Engineering a nanobody against a calcium-binding protein from Nostocales

The target is a calcium-binding protein from Nostocales, or possibly one domain of it: MGWYYYLDDRLHFPFQAKWISRKRPEGRDVEVIEMSPEDDCLHDMFVEVRYQEGTVDDIFSARLSEINPIDVNEETAEAVADWHYWVAQGYEF

The starting binder is a nanobody, numbered sequentially rather than by an antibody scheme: QLQLVESGGGLVQAGGSMRLSCAASRNVEYWEMGWHRQAPGKQRELVAKIYLDSTDYADSVKGRFTISRDNTKNTVYLQMNSLKVEDTAVYYCAALRIRLKEWYWGQGTQVTVSS

All structures and binding outcomes here are predictions drawn from computed models, not measurements.

Variant 1. Asn27Pro puts a rigid ring into the binder's CDR1 loop. The starting design, which is the first incumbent (the best design so far), cannot be placed reliably on the target, so the partners of Asn27 are unknown. The prediction is that the mutation reduces binding. The variant cannot be placed either, and no contact explains the loss, although proline may restrict the loop unfavorably.

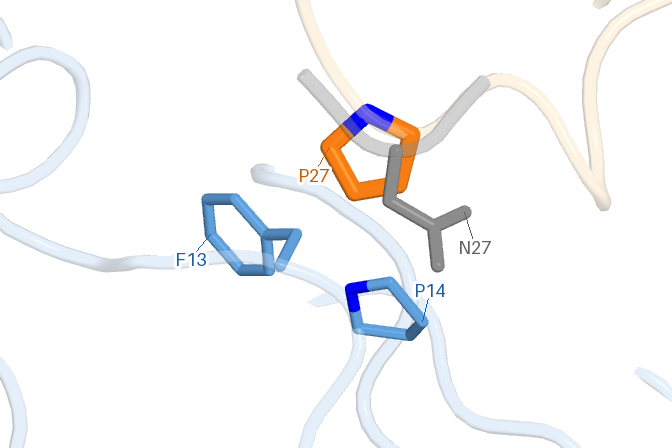
Asn27Pro is shown with the old side chain in gray, the new one in orange, and target residues Phe13 and Pro14 in blue. Each close-up shows one of several predicted models, with close polar atoms joined by dashes; some don't hold up in repeat predictions, and the text doesn't count them.

Variant 2. Asn27Phe replaces the same small amide with a large aromatic group. Should this mutation be made, recognition of the target is expected to deteriorate. The binding mode remains uncertain, and the result suggests only that added hydrophobic bulk does not help here.

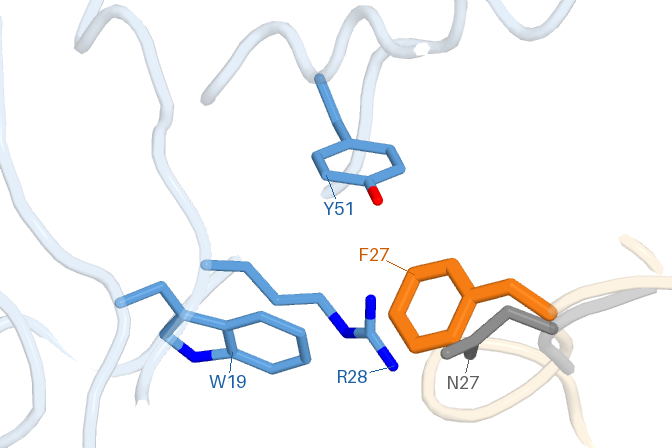
Asn27Phe is shown with target Trp19, Arg28 and Tyr51, the old binder superimposed on the new pose.

Variant 3. Tyr30Leu exchanges a CDR1 tyrosine, whose contacts are undefined in the starting design, for a branched aliphatic residue. Once it is in place, the binder is predicted to hold the target more loosely. No dependable complex emerges to show whether the ring or the hydroxyl is missed.

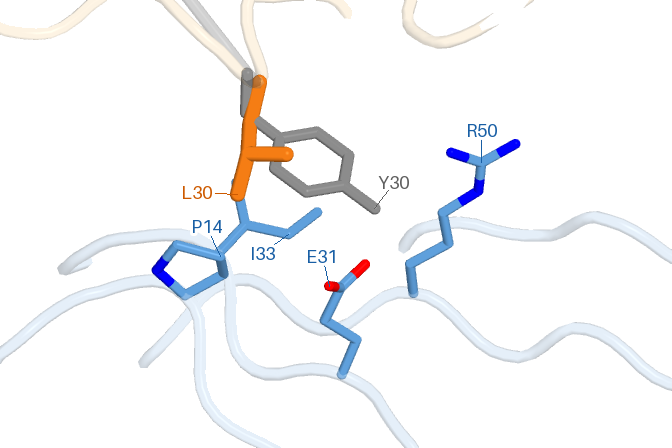
Tyr30Leu is shown with target Pro14, Glu31, Ile33 and Arg50.

Variant 4. Leu100Asn makes a hydrophobic CDR3 residue polar, at a position with no assignable partner. The computed verdict is reduced binding. Asn100 cannot be located on the target with any certainty, so a preference for a nonpolar side chain is only a tentative inference.

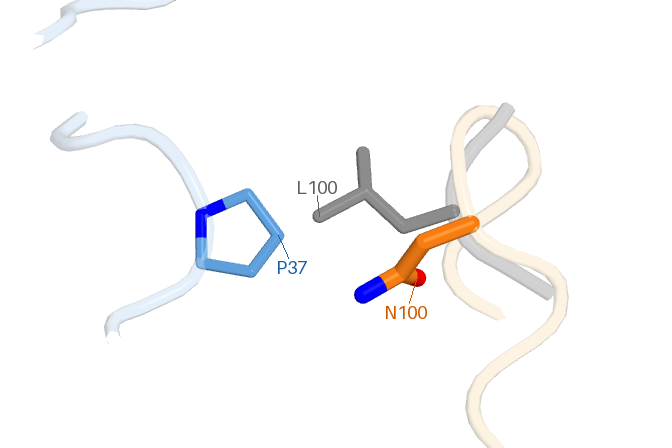
Leu100Asn is shown with target Pro37, the old binder superimposed on the new pose.

Variant 5. Leu52His introduces a polar imidazole into CDR2, replacing a leucine whose contacts are likewise unknown. If the change is made, modelled recognition deteriorates. The binder's orientation is still unresolved and offers no explanation. The starting design remains the incumbent.

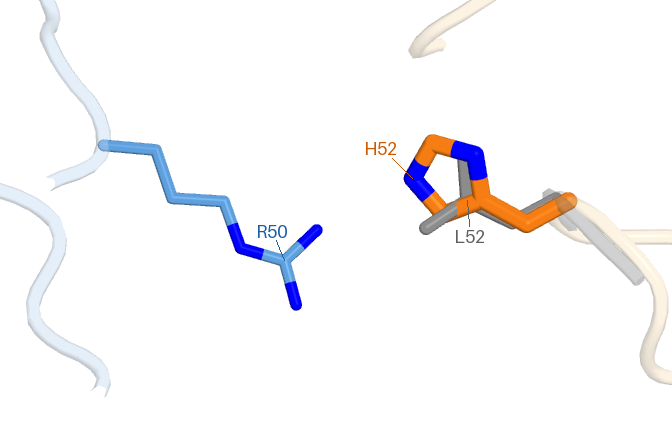
Leu52His is shown with target Arg50, the old binder superimposed on the new pose.

Variant 6. Glu29Gln removes a negative charge from CDR1 while nearly preserving the shape of the glutamate, which has no established contacts. With this mutation, the binder is predicted to bind more tightly. A credible complex now forms, in which Gln29 grazes target Pro14 and Glu31. So light a contact probably contributes little, and the likelier benefit is relief from repulsion by target Glu31. This variant becomes the incumbent.

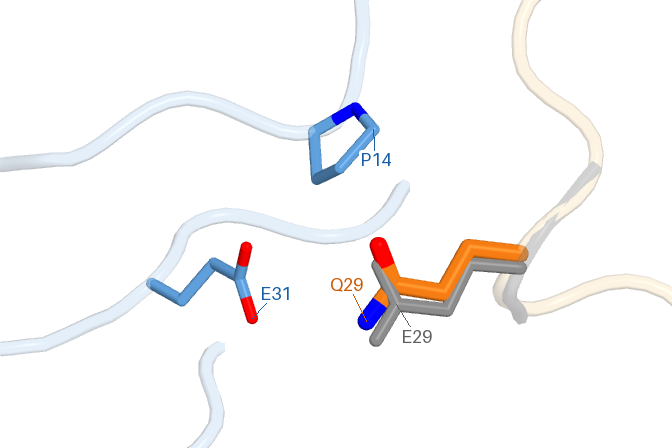
Glu29Gln is shown with target Pro14 and Glu31.

Variant 7. Tyr30Phe deletes a hydroxyl group. In the incumbent, Tyr30 lies against target Pro14, Glu31, Ile33 and Arg50, and forms hydrogen bonds with Glu31 and Arg50. The prediction is that the mutation greatly reduces binding. The binder no longer has a well-defined position on the target. Because phenylalanine keeps the ring, the loss points to the hydroxyl, which can both donate and accept hydrogen bonds and so suits a site containing a carboxylate and a guanidinium group.

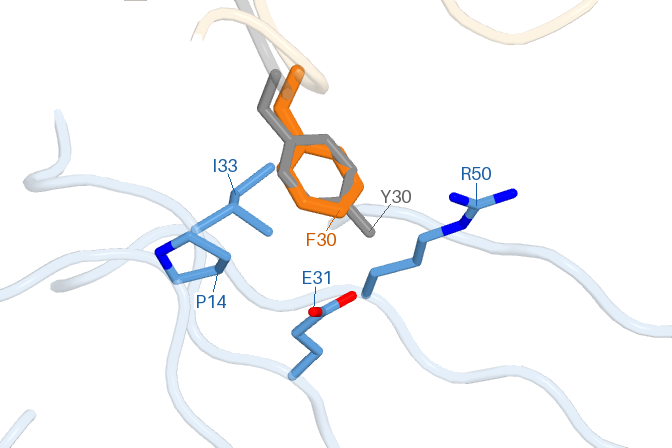
Tyr30Phe is shown with target Pro14, Glu31, Ile33 and Arg50.

Variant 8. Ile98Val trims one carbon from a CDR3 residue that makes no lasting contact with the target. Should it be made, recognition is expected to improve. Val98 has no regular partner either, but its neighbor Arg99 now rests against target Pro37 and forms a salt bridge with target Asp40. The smaller side chain may let the loop present that arginine better. Val98 joins Gln29 in the incumbent.

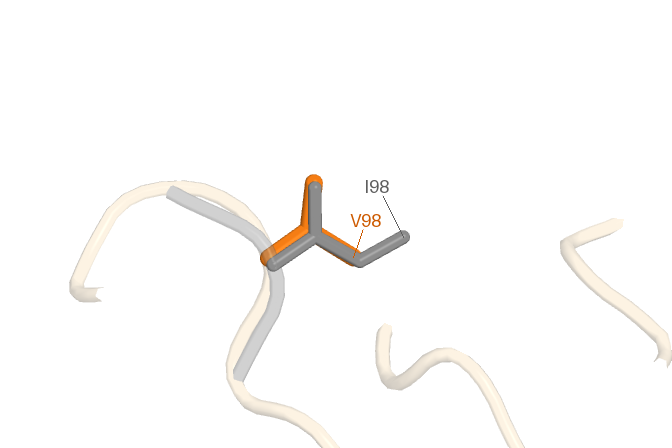
Ile98Val is shown with no target residue near enough to draw.

Variant 9. Gln29Glu restores the original acid where the incumbent's glutamine just brushes target Pro14. Once the charge is back, the binder is predicted to bind more loosely. Glu29 sits near the similarly charged target Glu31, and the salt bridge from binder Arg99 to target Asp40 disappears. The forward and reverse mutations thus agree, supporting the inference that repulsion matters here. Gln29 stays.

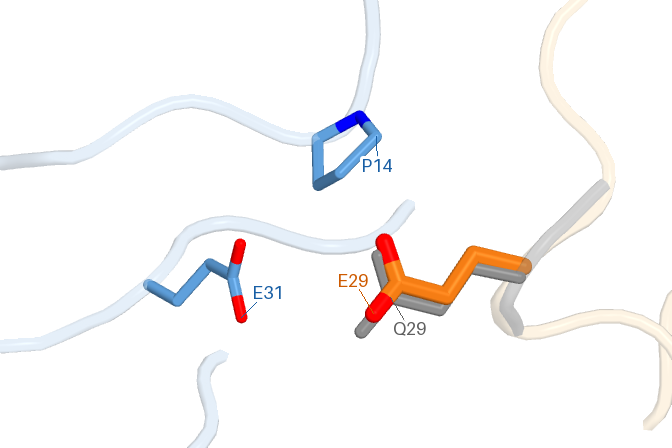
Gln29Glu is shown with target Pro14 and Glu31.

Variant 10. Asn27Gln, Arg99Lys and Leu100Gln are made together. In the incumbent, Asn27 lies against target Pro14 and Leu100 against target Glu34, while Arg99 contacts target Pro37 and Glu48 and forms salt bridges with Asp40 and Glu48. The computed verdict is greatly reduced binding, and the complex loses its definition. A longer amide, the loss of a guanidinium group or the loss of nonpolar surface could each be responsible, but the combination cannot distinguish them. None is retained.

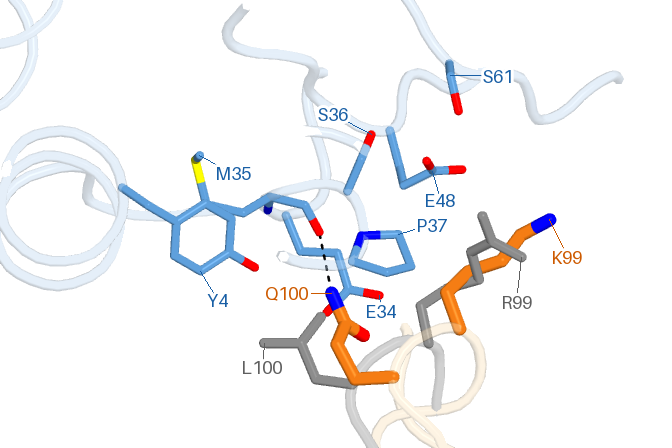
Leu100Gln and Arg99Lys are shown with target residues including Glu34, Met35, Pro37 and Glu48.

Variant 11. Arg97Lys substitutes one basic residue for another in CDR3, where the arginine forms salt bridges with target Asp8 and Glu34. If the change is made, modelled recognition deteriorates sharply. No trustworthy binding mode remains, so positive charge alone appears insufficient. Arginine's longer reach and broad, planar guanidinium group probably let it span these carboxylates as lysine's amino group cannot.

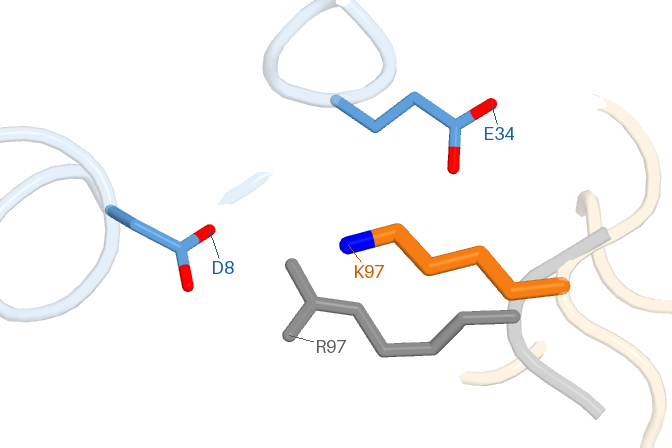
Arg97Lys is shown with target Asp8 and Glu34.

Variant 12. Asn27Leu replaces the amide resting on target Pro14 with a hydrocarbon of similar size. With leucine in place, the binder is predicted to bind far more loosely, and its placement becomes uncertain. Although a proline ring might seem a natural partner for leucine, the loss echoes those of Asn27Pro and Asn27Phe. Asparagine may help to shape CDR1, a role that its target contact would not reveal.

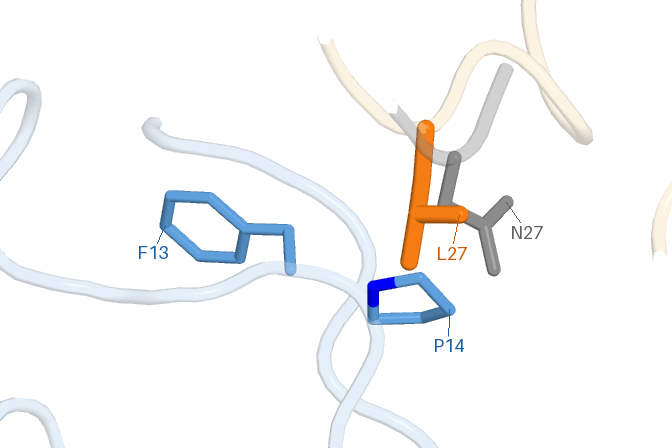
Asn27Leu is shown with target Phe13 and Pro14.

Variant 13. Tyr30Val puts a short, branched side chain where tyrosine meets target Pro14, Glu31, Ile33 and Arg50. The prediction is that the mutation greatly reduces binding. The model gives no reliable arrangement of the two proteins. Valine offers no side-chain hydrogen bonds and presumably covers much less of this patch than the ring does.

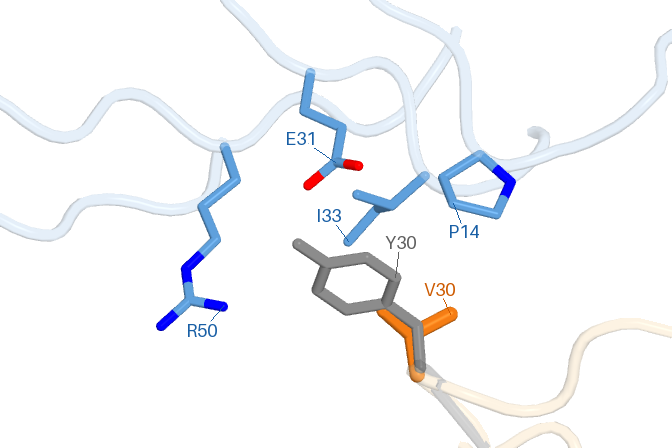
Tyr30Val is shown with target Pro14, Glu31, Ile33 and Arg50, the variant superimposed on the earlier design's pose.

Variant 14. Leu96Glu places an acid in CDR3, replacing a leucine with no persistent target contact. Should it be made, recognition is expected to deteriorate. Glu96 does not engage the target either, so the contacts leave the result unexplained. The charge may disturb the loop or be unwelcome near an acidic surface.

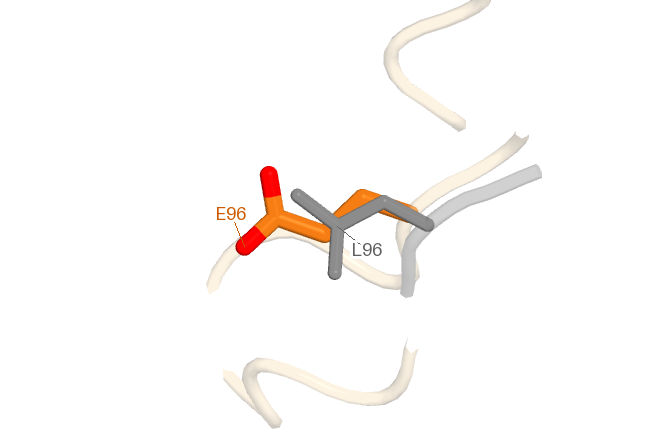
Leu96Glu is shown with no target residue near enough to draw.

Variant 15. Tyr30Thr offers a small alcohol in place of the phenol that lies on target Pro14 and Ile33 and bonds to Glu31 and Arg50. Once it is introduced, the binder is predicted to hold the target far more loosely. The complex is again poorly defined. A hydroxyl this close to the backbone probably cannot reach tyrosine's partners, and the ring's packing surface is also gone.

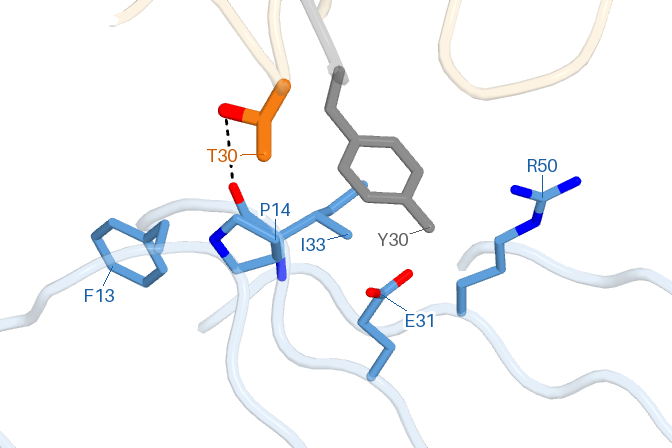
Tyr30Thr is shown with target Phe13, Pro14, Glu31, Ile33 and Arg50.

Variant 16. Tyr30Trp presents a larger aromatic group to the same target patch of Pro14, Glu31, Ile33 and Arg50. The computed verdict is greatly reduced binding, with no convincing fit to the target. The indole can donate a hydrogen bond, but its bulk and geometry probably prevent it from imitating the phenol. The incumbent keeps Tyr30.

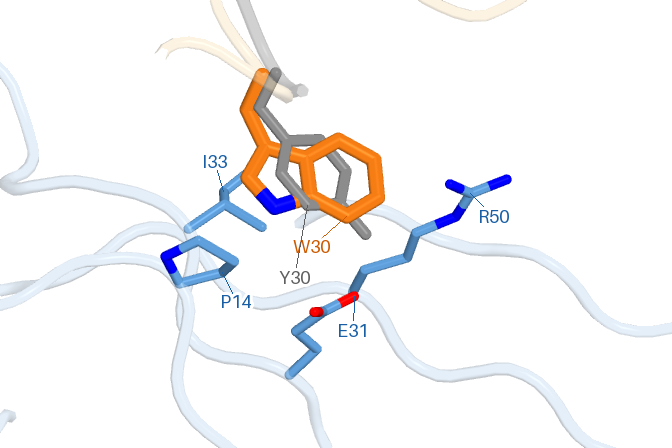
Tyr30Trp is shown with target Pro14, Glu31, Ile33 and Arg50.

Variant 17. Leu100Ile moves the branch point of the CDR3 side chain that lies against target Glu34. If the change is made, modelled recognition improves. Ile100 keeps that contact, while binder Arg26, in CDR1, gains a hydrogen bond to the backbone of target Phe13. The new shape may adjust how the whole binder sits. Ile100 is carried forward with Gln29 and Val98.

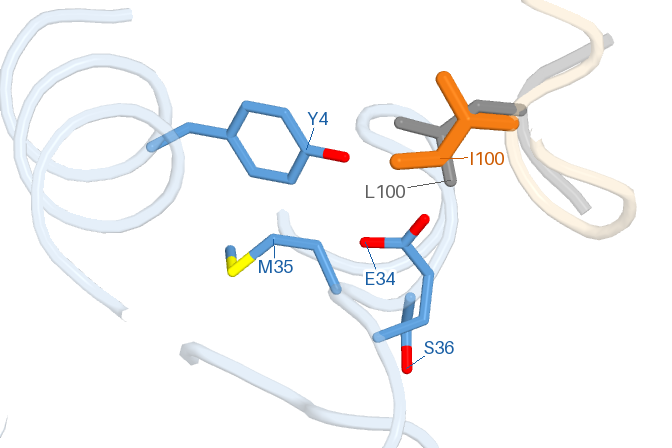
Leu100Ile is shown with target Tyr4, Glu34, Met35 and Ser36.

Variant 18. Trp31Ile shrinks a CDR1 residue that has no sustained contact with the target. With this mutation, the binder is predicted to bind far more loosely. Ile31 finds no partner of its own, while binder Arg26 loses its bond to target Phe13 and binder Ile100 its contact with target Glu34. In this incumbent, the tryptophan may support the binding loops indirectly. The variant is set aside.

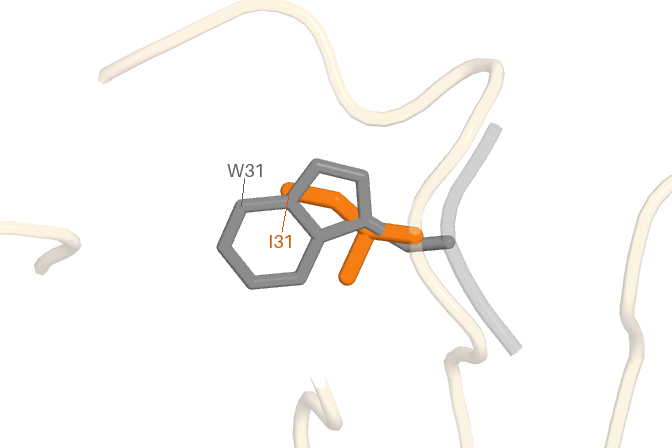
Trp31Ile is shown with no target residue near enough to draw.

Variant 19. Trp31Ile is combined with Ser54Thr in CDR2 and Trp103Leu in CDR3, and none of the replaced residues consistently touches the target. The prediction is that the combination greatly enhances binding. The new residues also lack lasting contacts, but the interface shifts. Binder Arg26 trades its bond to target Phe13 for a salt bridge with target Asp8, Arg99 gains contact with target Glu34, and Ile100 reaches target Met35. Since Trp31Ile alone is unfavorable, one or both companions presumably outweigh or alter its effect, perhaps by repacking the loops, but their contributions cannot be separated. All three mutations are kept.

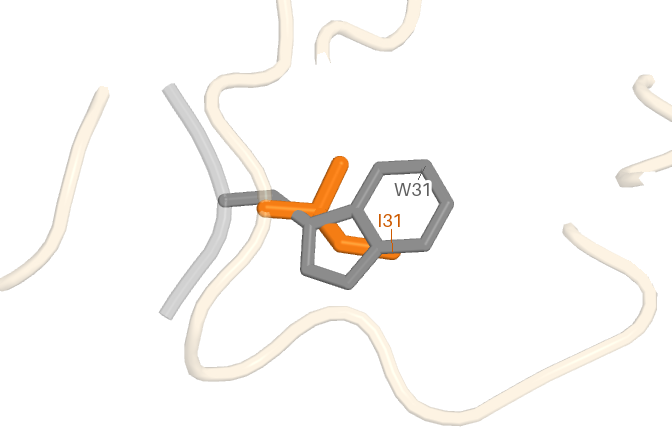
Trp31Ile is shown in the triple variant, with no target residue near enough to draw.

Variant 19 is the best design overall, with a well-defined modelled interface and far better predicted binding than the starting nanobody. It carries Glu29Gln, Trp31Ile, Ser54Thr, Ile98Val, Leu100Ile and Trp103Leu.

Its sequence is: QLQLVESGGGLVQAGGSMRLSCAASRNVQYIEMGWHRQAPGKQRELVAKIYLDTTDYADSVKGRFTISRDNTKNTVYLQMNSLKVEDTAVYYCAALRVRIKELYWGQGTQVTVSS

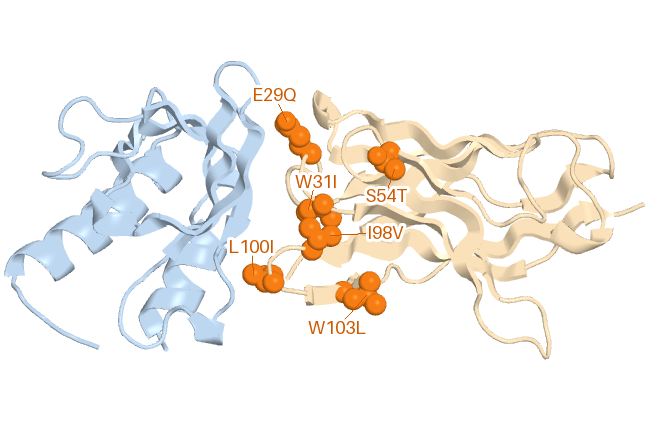
The whole final complex is shown with the target in pale blue, the binder in pale orange, and side chains that differ from the start as orange spheres.

For this target, the predictions favor a binder that meets a largely acidic surface with CDR1 and CDR3. In CDR1 they call for tyrosine at position 30, lying against the target's loop residue Pro14 and strand residues Glu31, Ile33 and Arg50, and hydrogen bonding to Glu31 and Arg50. Leucine, phenylalanine, valine, threonine and tryptophan all fare worse, suggesting that ring and hydroxyl are needed together. Position 27, beside target Pro14, favors asparagine over proline, phenylalanine or leucine. Position 29, near target Glu31, favors neutral glutamine over glutamate.

Binder arginines supply the complementary charge. In the final model, Arg26 pairs with target Asp8, Arg97 with target Asp8 and Glu34, and Arg99 with target Glu48. Lysine is a poor substitute at position 97, while its effect at 99 is not isolated. Position 100 favors a branched hydrophobic side chain, with isoleucine resting on target Glu34, Met35 and Pro37. Binder Glu102 remains near target Asp8, a possible repulsion that no variant tests.

The predictions also favor Val98 and the combination of Ile31, Thr54 and Leu103, which appear to act through the residues that touch the target. They argue against making Trp31Ile alone, placing acids at positions 29 or 96, and replacing Tyr30 or Arg97 even with their closest chemical relatives.